# Editing a nanobody against a YdhG-like domain-containing protein

Our target was a YdhG-like domain-containing protein: MEKEKGLETIDAYIAAFPANVQEKLEKLRAIIRQAEPDVKEKISYQMPTFTLYGKNLVHFAAFKKHIGFYPGASGIANFEEELSAFETSKGTVRFPLEEPIPLDLIGRIVRFRAEENRRKYG

Our starting nanobody, numbered sequentially, was: QVQLVESGGGSVQAGGSLRLSCAASGSTLSDYVVGWFRQAPGKEREGVAALFWERGSTYYANSVKGRFTVSLDNAKNTVYLQMNSLKPEDTALYYCAAGLIDGGNELDPGKYDYWGQGTQVTVSA

Predicted complex (target, then binder):
């Protein structure tokens, strides 16, 4: 299945991947929405993007062998110990597709970021 | 640390093309967005286009969509801005900048931590 150019929704983005990847992406999408029900969805940088109070909150994207999660520098720094099992950089963590996605940890990171957006923009 | 050096600026007639280069060094840039910004005399710096390094994915200001293309050469650690169908209003000092992909607006200069020194583009009528 060819990946669609100019994808405008997270539904369309996810549909472009194999079924096993789609399942992981939908679980990630669901935990983000569960952690902060007021998020709005969009596509930015051709990636699933979630906003709160009109500002970007987190992004994610699928790669050949991992999912990239982008909670921002504060989301990485404040969870450094819990993220130590994963490859990280200043604003990025990578979750191997061959491993379970740490949904509970992701949920806590999203709640932390949501409180930051609420304080700054809410 | 990220260091950015722009090149490729110059003078061109309206309707012409230029290709700007932004050579990056110092750090692995895979979690960075590289943005192109411009500042015309007497105006505020404005975002033009951006590219997320790890995916090569892009974002454009409405004023340049269809005319400008940003691209990545990973082997050379370089981001390009191809500018076609240039107009006099594109005249400006052009900067590349790098910032982490995180919350906030895609073309907000305040989200970018590292900046080049700029390259002049002049488009005559």
């Amino acid at each position: 299945m060819e990946k669609e150019k100019g994808l405008e929704t997270i539904d369309a983005y996810i549909a472009a991947f194999p079924a096993n990847v789609q399942e992981k992406l939908e679980k990630l999408r669901a935990i983000i929405r569960q952690a902060e029900p007021d998020v709005k969805e969009k596509i930015s940088y051709q990636m699933p993007t979630f906003t709160l109070y009109g500002k970007n909150l987190v992004h994610f994207a699928a790669f050949k062998k991992h999912i990239g999660f982008y909670p921002g520098a504060s989301g990485i720094a404040n969870f450094e110990e819990e993220l130590s099992a994963f490859e990280t950089s200043k604003g990025t963590v990578r979750f191997p597709l061959e491993e379970p996605i740490p949904l509970d940890l992701i949920g806590r990171i999203v709640r932390f970021r949501a409180e930051e957006n609420r304080r700054k923009y809410g | 640390q990220v260091q950015l050096v722009e090149s490729g600026g110059g003078s061109v007639q309206a309707g012409g093309s230029l290709r700007l280069s932004c050579a990056a060094s110092g750090s692995t840039l895979s979690d960075y967005v590289v943005g192109w910004f411009r500042q015309a005399p007497g105006k505020e710096r404005e975002g033009v286009a951006a590219l997320f390094w790890e995916r090569g994915s892009t974002y454009y200001a409405n004023s340049v969509k269809g005319r400008f293309t940003v691209s990545l050469d990973n082997a050379k650690n370089t981001v390009y801005l191809q500018m076609n169908s240039l107009k006099p209003e594109d005249t400006a000092l052009y900067y590349c900048a790098a910032g982490l992909i995180d919350g906030g607006n895609e073309l907000d200069p305040g989200k970018y931590d590292y900046w080049g020194q700029g390259t002049q583009v002049t488009v005559s009528a």

All structures and binding outcomes here were computed, and none was measured.

## Trial 1

We began with p.Arg55Leu/p.Gly104Arg/p.Tyr112Arg. Binder Arg55 lay against target Met47, Ala61 and Phe63 and hydrogen-bonded to Ala62's backbone. Binder Gly104's backbone bonded to target Asn56, while binder Tyr112 grazed target Tyr45.

Under these edits, predicted affinity went up, and this became our template, the design to beat. Leu55 kept target Met47 and Phe63, Arg104 kept the backbone bond, and Arg112 had no lasting partner. Leucine plausibly suited that greasy patch, though no edit was isolated.

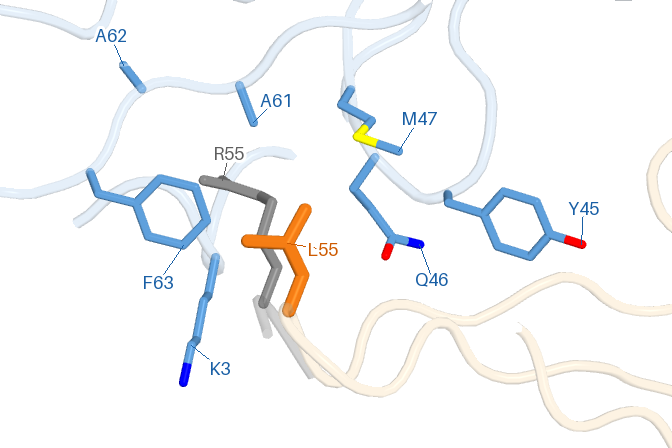
Here is p.Arg55Leu, old side chain gray and new orange, with target residues including Met47 and Phe63 in blue. Dashes in these pictures mark polar contacts in a single prediction; the text counts only contacts that most of the models share.

## Trial 2

Next came p.Leu55Ile/p.Ser57Phe/p.Tyr59His. Leu55 touched target Met47 and Phe63. Ser57 and Tyr59 both met target Tyr45, the serine hydrogen-bonding to its backbone.

Following these edits, the modelled complex showed greatly impaired binding. The binder shifted, Phe57 lacked the hydrogen bond, and His59 lost contact, suggesting a poorer hold around target Tyr45.

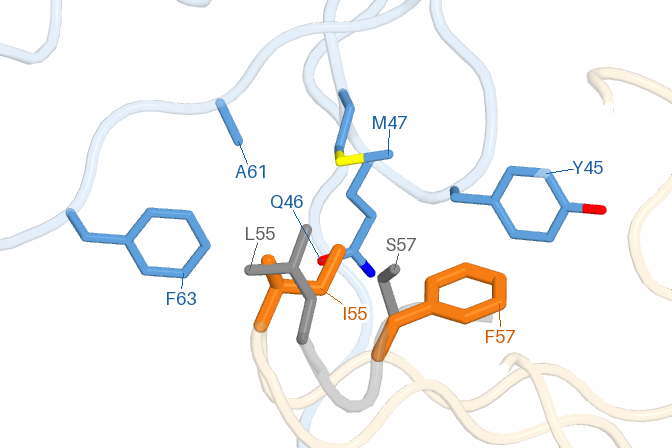
Edits p.Leu55Ile/p.Ser57Phe appear with target Tyr45, Gln46, Met47 and Phe63.

## Trial 3

With p.Asn105Arg, we changed a residue that brushed target Gly54, Lys55 and Asn56.

The prediction: a probable wash, so the template stayed. Arg105 bonded to target Gly54's backbone but approached positively charged Lys55, and repulsion may have cancelled the gain.

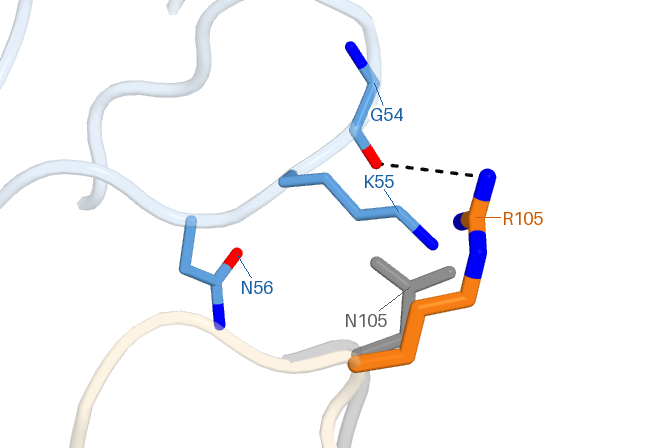
Here is p.Asn105Arg with target Gly54, Lys55 and Asn56.

## Trial 4

Then p.Val33Trp replaced a valine resting against target Tyr45.

This variant's predicted engagement faded sharply. No reliable pose emerged, perhaps because tryptophan was too large for the space.

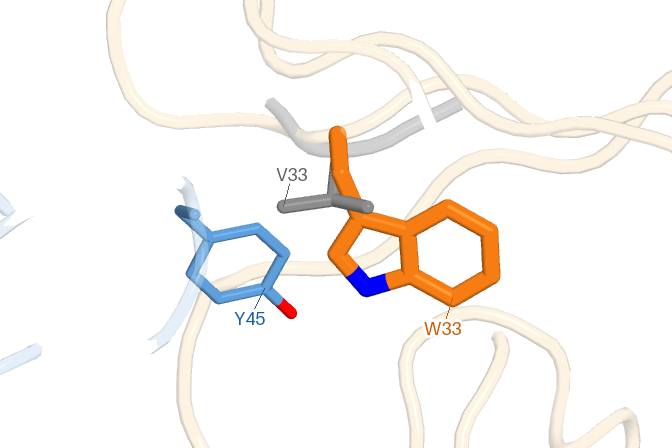
Edit p.Val33Trp appears with target Tyr45.

## Trial 5

We moved to p.Asp31Phe/p.Glu106Asp. Asp31 hydrogen-bonded along target Ser89 to Thr92. Glu106 formed a salt bridge with target Lys42 and bonded to Ser44.

Under this pair, predicted affinity fell steeply, and the binder could not be placed with confidence. Phenylalanine could not supply aspartate's hydrogen bonds, and the shorter Asp106 may have fallen out of reach.

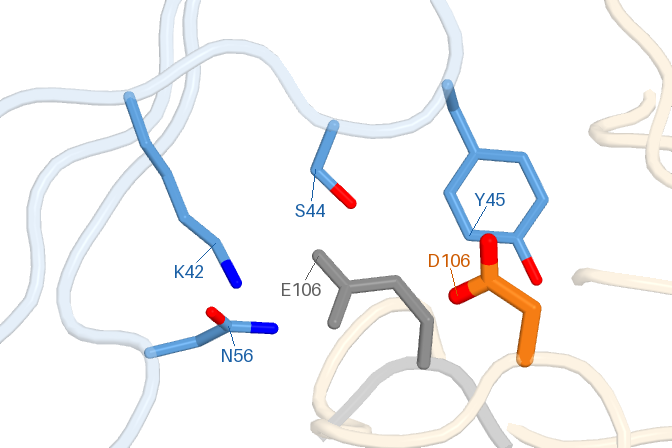
Here is p.Glu106Asp with target Lys42, Ser44, Tyr45 and Asn56.

## Trial 6

Before p.Thr58Glu/p.Asp102Ser, Thr58's backbone bonded to target Gln46, and Asp102 skimmed target Asn56 and Arg113.

Following the edits, computed binding was badly impaired, with no trustworthy pose. Those modest contacts did not explain so large a loss.

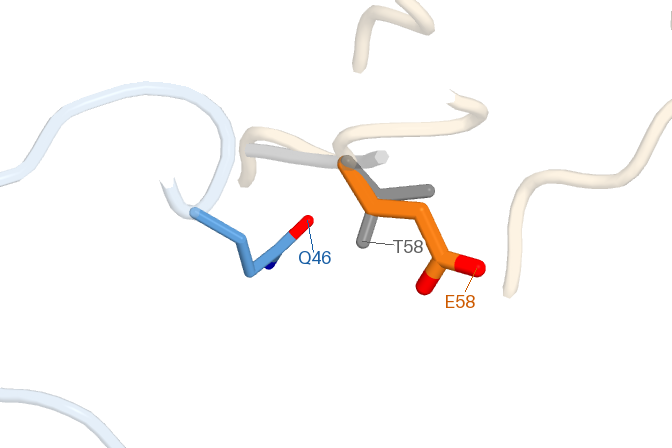
Edit p.Thr58Glu, laid onto the template's pose, appears with target Gln46.

## Trial 7

We turned to p.Arg104Gly/p.Asn105Ser. Arg104's backbone bonded to target Asn56, and Asn105 lightly touched target Gly54 to Asn56.

The prediction: probable improvement, and we carried both edits forward. The restored Gly104 bonded backbone to backbone with target Asn56, while Ser105 stayed peripheral. Glycine's flexibility may have eased that pairing, though serine could also have helped.

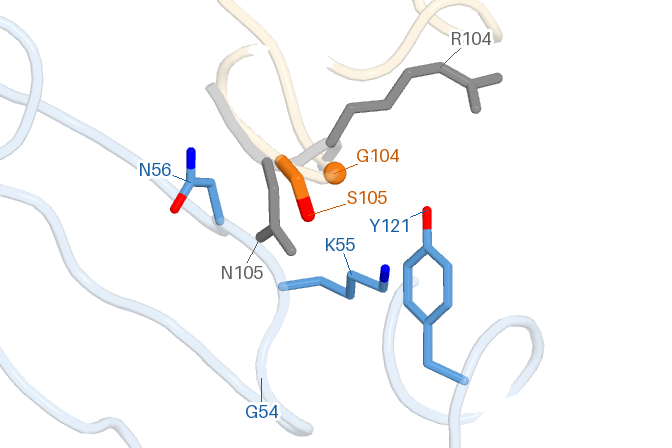
Here is p.Arg104Gly/p.Asn105Ser with target Gly54, Lys55 and Asn56.

## Trial 8

The edit p.Ile101Leu reshaped a side chain nestled among target Tyr45, Met47, His59 and Tyr70.

Predicted engagement intensified, making this the template. Leu101 kept those partners, while binder Asp102 gained a hydrogen bond to target Ala73's backbone and binder Gly104 gained one to target Asn56. Moving the side chain's branch outward probably let the loop settle better.

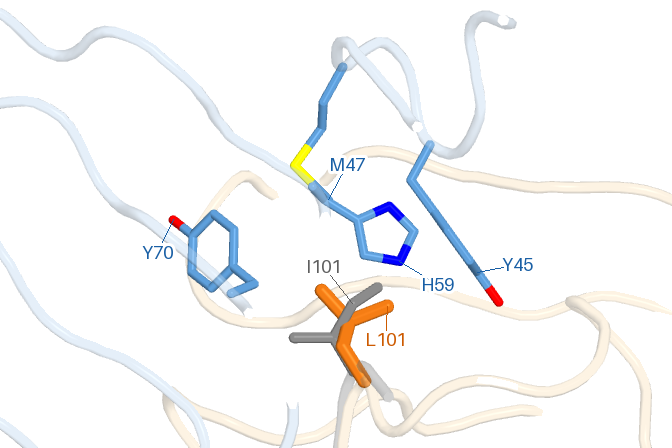
Edit p.Ile101Leu appears with target Tyr45, Met47, His59 and Tyr70.

## Trial 9

Next was p.Asp31Gly/p.Leu55Tyr/p.Leu100Arg. Asp31 bonded along target Ser89 to Thr92, Leu55 covered target Met47 and Phe63, and Leu100 leaned on target Lys90.

Under these edits, predicted affinity plunged. Gly31 had no steady partner, Tyr55 kept only target Phe63, and Arg100 brought positive charge beside target Lys90. Any of these could have hurt.

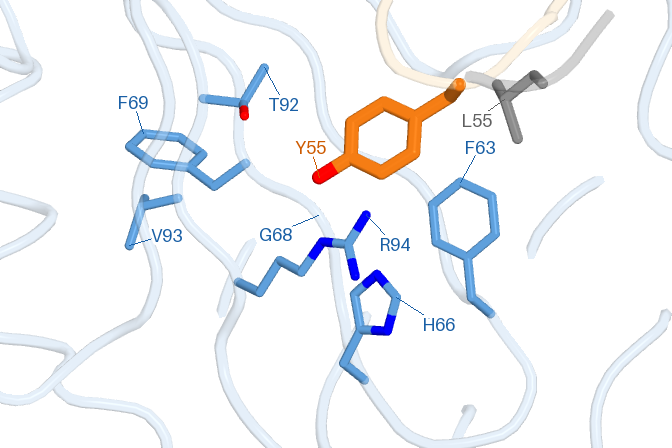
Here is p.Leu55Tyr with target Phe63, His66 and Arg94.

## Trial 10

Then came p.Phe52Trp/p.Glu54Tyr/p.Gly56Trp. Phe52 met target Tyr45, Met47 and Tyr70, Glu54 engaged target Phe63, Tyr70 and Arg94, and binder Gly56 had no regular contact.

Following these edits, modelled binding was much poorer. Trp52 kept its partners and Trp56 found none, while Tyr54 retained only target Arg94, trading a salt bridge for a hydrogen bond. Lost charge and added bulk were both plausible causes.

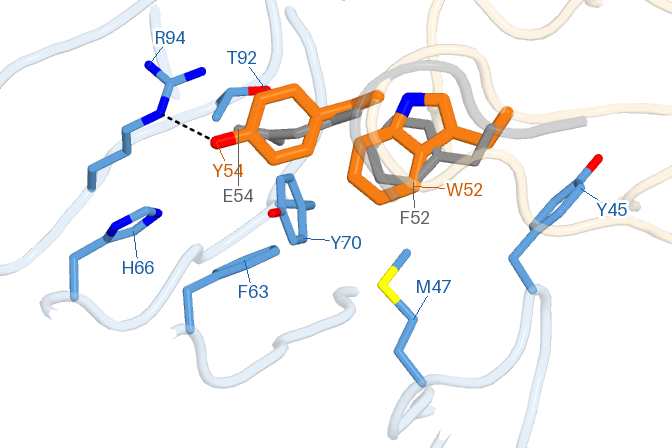
Edits p.Phe52Trp/p.Glu54Tyr appear with target Tyr45, Met47, Tyr70 and Arg94.

## Trial 11

Before p.Gly104Tyr/p.Lys111Arg, Gly104 paired with target Asn56's backbone, and Lys111 sat near target Lys120.

The prediction: probable impairment, by a wide margin. Arg111 preserved the like-charge encounter. The backbone pairing passed to binder Gly103, and binder Glu106 lost its bond to target Asn56, suggesting an unfavorable loop rearrangement.

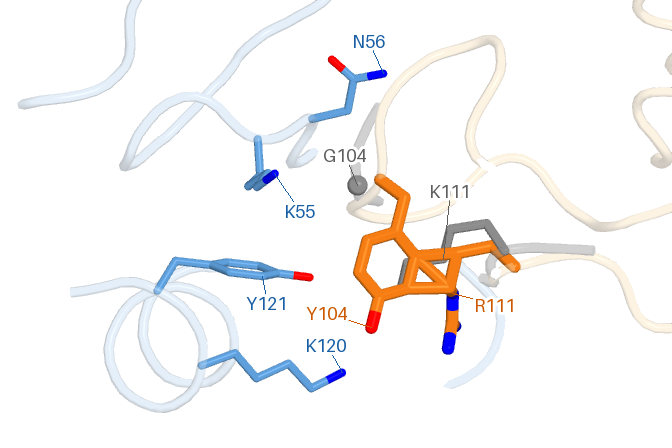
Here is p.Gly104Tyr/p.Lys111Arg with target Asn56, Lys120 and Tyr121.

## Trial 12

We continued with p.Leu51Tyr/p.Gly56Ser/p.Leu100Gly. Leu51 grazed target Tyr45, Gly56 lacked a partner, and Leu100 rested on target Lys90.

This variant's computed engagement faded greatly. Neither Tyr51 nor Ser56 held the target, and Gly100 merely brushed target Tyr45. Losing leucine's packing may have outweighed new backbone bonds from binder Leu101.

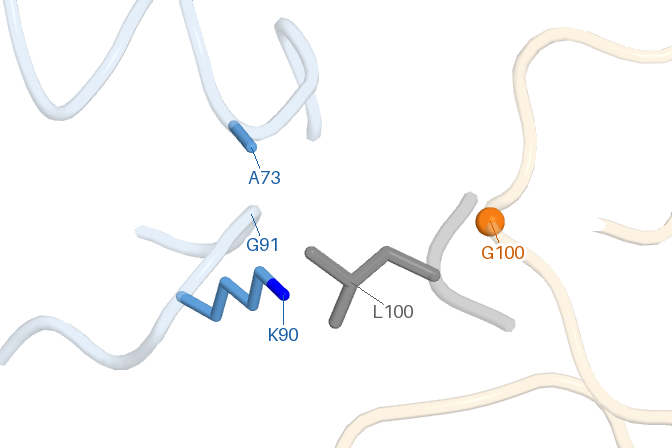
Edit p.Leu100Gly appears with target Ala73, Lys90 and Gly91.

## Trial 13

Next came p.Leu55Ile/p.Leu101Pro/p.Gly104Tyr. Both leucines sat on the patch around target Met47, and Gly104 bonded to target Asn56.

Under these edits, predicted affinity dropped sharply. Ile55 kept its partners, Pro101 stopped packing against target Met47 and His59, and Tyr104 turned to target Lys55 and Tyr121. Binder Glu106 also lost its salt bridge, so the loop was probably distorted.

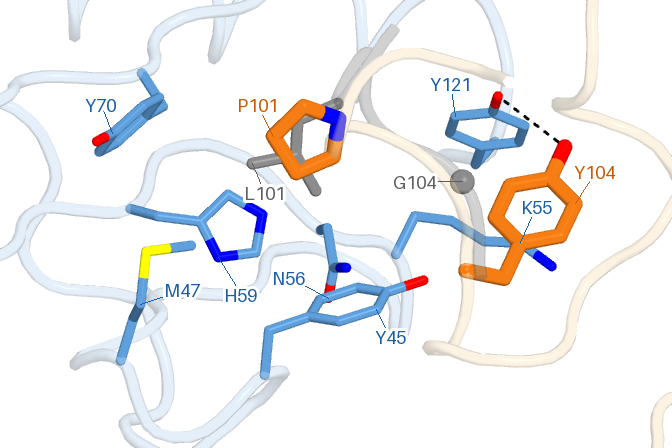
Here is p.Leu101Pro/p.Gly104Tyr with target Tyr45, His59, Tyr70 and Tyr121.

## Trial 14

With p.Asp31Ser/p.Glu54Gln, we replaced two acids. Asp31 bonded along target Ser89 to Thr92, and Glu54 paired with target Arg94.

Following the edits, the modelled complex showed impaired binding. Ser31 reached only target Ser89. Gln54 kept target Phe63 and Tyr70 but lost the salt bridge. Polarity alone seemed insufficient at one or both sites.

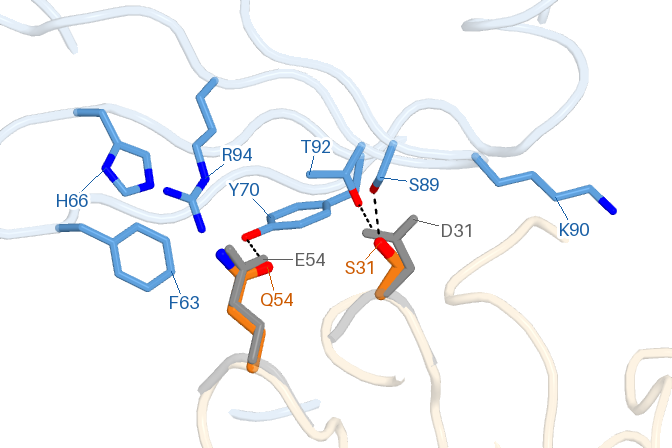
Edits p.Asp31Ser/p.Glu54Gln appear with target Tyr70, Ser89, Thr92 and Arg94.

## Trial 15

Before p.Gly103Leu/p.Glu106Trp, Gly103 skimmed target Asn56 and Arg113, while Glu106 held target Lys42, Ser44, Tyr45 and Asn56.

The prediction: probable impairment, and a large one. The binder moved, Leu103 found new packing including target Leu57 and Pro71, and Trp106 kept only target Tyr45. That packing apparently could not replace glutamate's polar network.

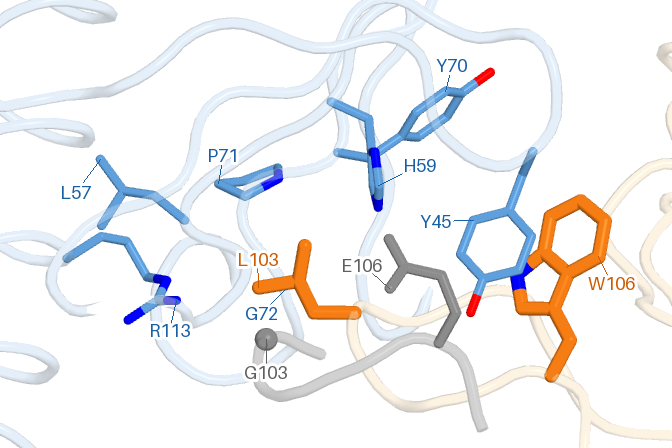
Here is p.Gly103Leu/p.Glu106Trp with target Tyr45, Leu57 and Pro71.

## Trial 16

Then we had p.Thr58Ser/p.Tyr59His/p.Asp102Tyr. Thr58 brushed target Tyr45 and Gln46, Tyr59 pressed against that same tyrosine, and Asp102 met target Gly72 and Ala73.

Predicted engagement weakened greatly. The new residues kept those partners, but the pose changed and binder Gly104 lost a bond to target Asn56. The contacts did not reveal which edit was responsible.

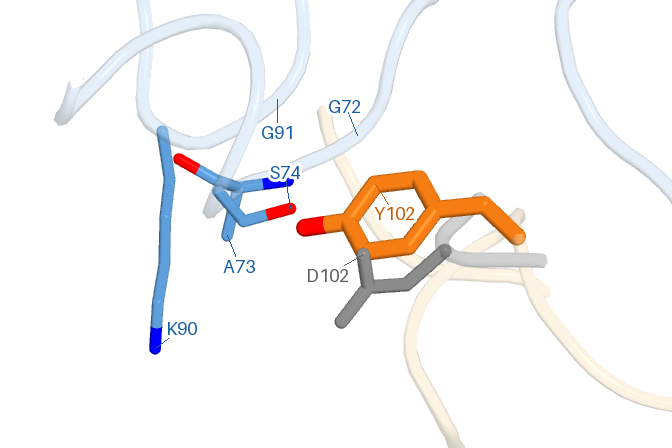
Edit p.Asp102Tyr appears with target Gly72, Ala73 and Ser74.

## Trial 17

We came to p.Leu51Pro/p.Leu55Val/p.Leu100Trp. Leu51 grazed target Tyr45, Leu55 covered target Met47 and Phe63, and Leu100 touched target Lys90.

Under these edits, predicted affinity fell steeply. Without a dependable pose, we could only suspect backbone strain from proline, short reach from valine, or crowding from tryptophan.

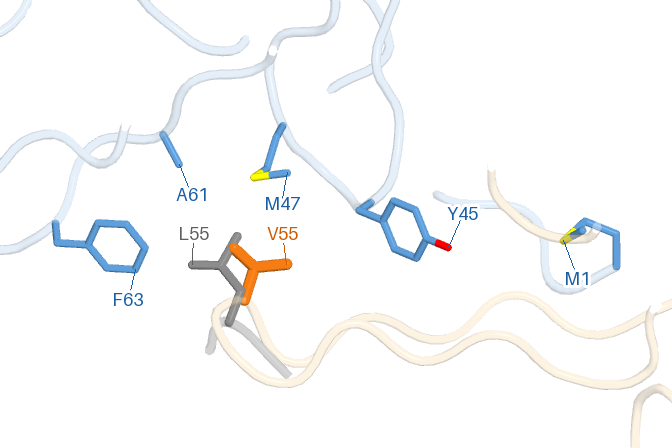
Here is p.Leu55Val with target Met47, Ala61 and Phe63.

## What the target wanted

Our best design came from trial 8: QVQLVESGGGSVQAGGSLRLSCAASGSTLSDYVVGWFRQAPGKEREGVAALFWELGSTYYANSVKGRFTVSLDNAKNTVYLQMNSLKPEDTALYYCAAGLLDGGSELDPGKRDYWGQGTQVTVSA

It carried p.Arg55Leu/p.Ile101Leu/p.Asn105Ser/p.Tyr112Arg and was predicted to bind far better than the start, with a confidently modelled interface.

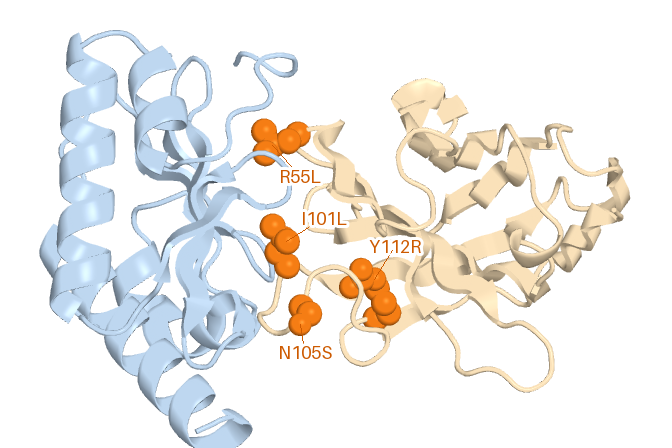
The final complex shows the target in pale blue, the binder in pale orange, and side chains differing from the start as orange spheres.

So what did the predictions favor? At the center, they favored hydrophobic side chains, binder Phe52, Leu55 and Leu101, over the patch formed by target Tyr45, Met47, His59, Phe63 and Tyr70. Leucine at 101 was the only gain traced to a single edit. Binder Val33, Ser57 and Tyr59 surrounded target Tyr45, and binder Leu100 rested on target Lys90.

Around that center, they favored binder acids: Asp31 for target Ser89 to Thr92, Glu54 for target Arg94, and Glu106 for target Lys42 and Ser44. Glycine at binder position 104 appeared to suit backbone pairing with target Asn56.

They disfavored tryptophan at binder position 33, along with combinations that replaced those acids, put tyrosine at 104, or gave up Tyr59, Leu55 or Leu100. Because those edits came in groups, the warnings applied most firmly to the combinations.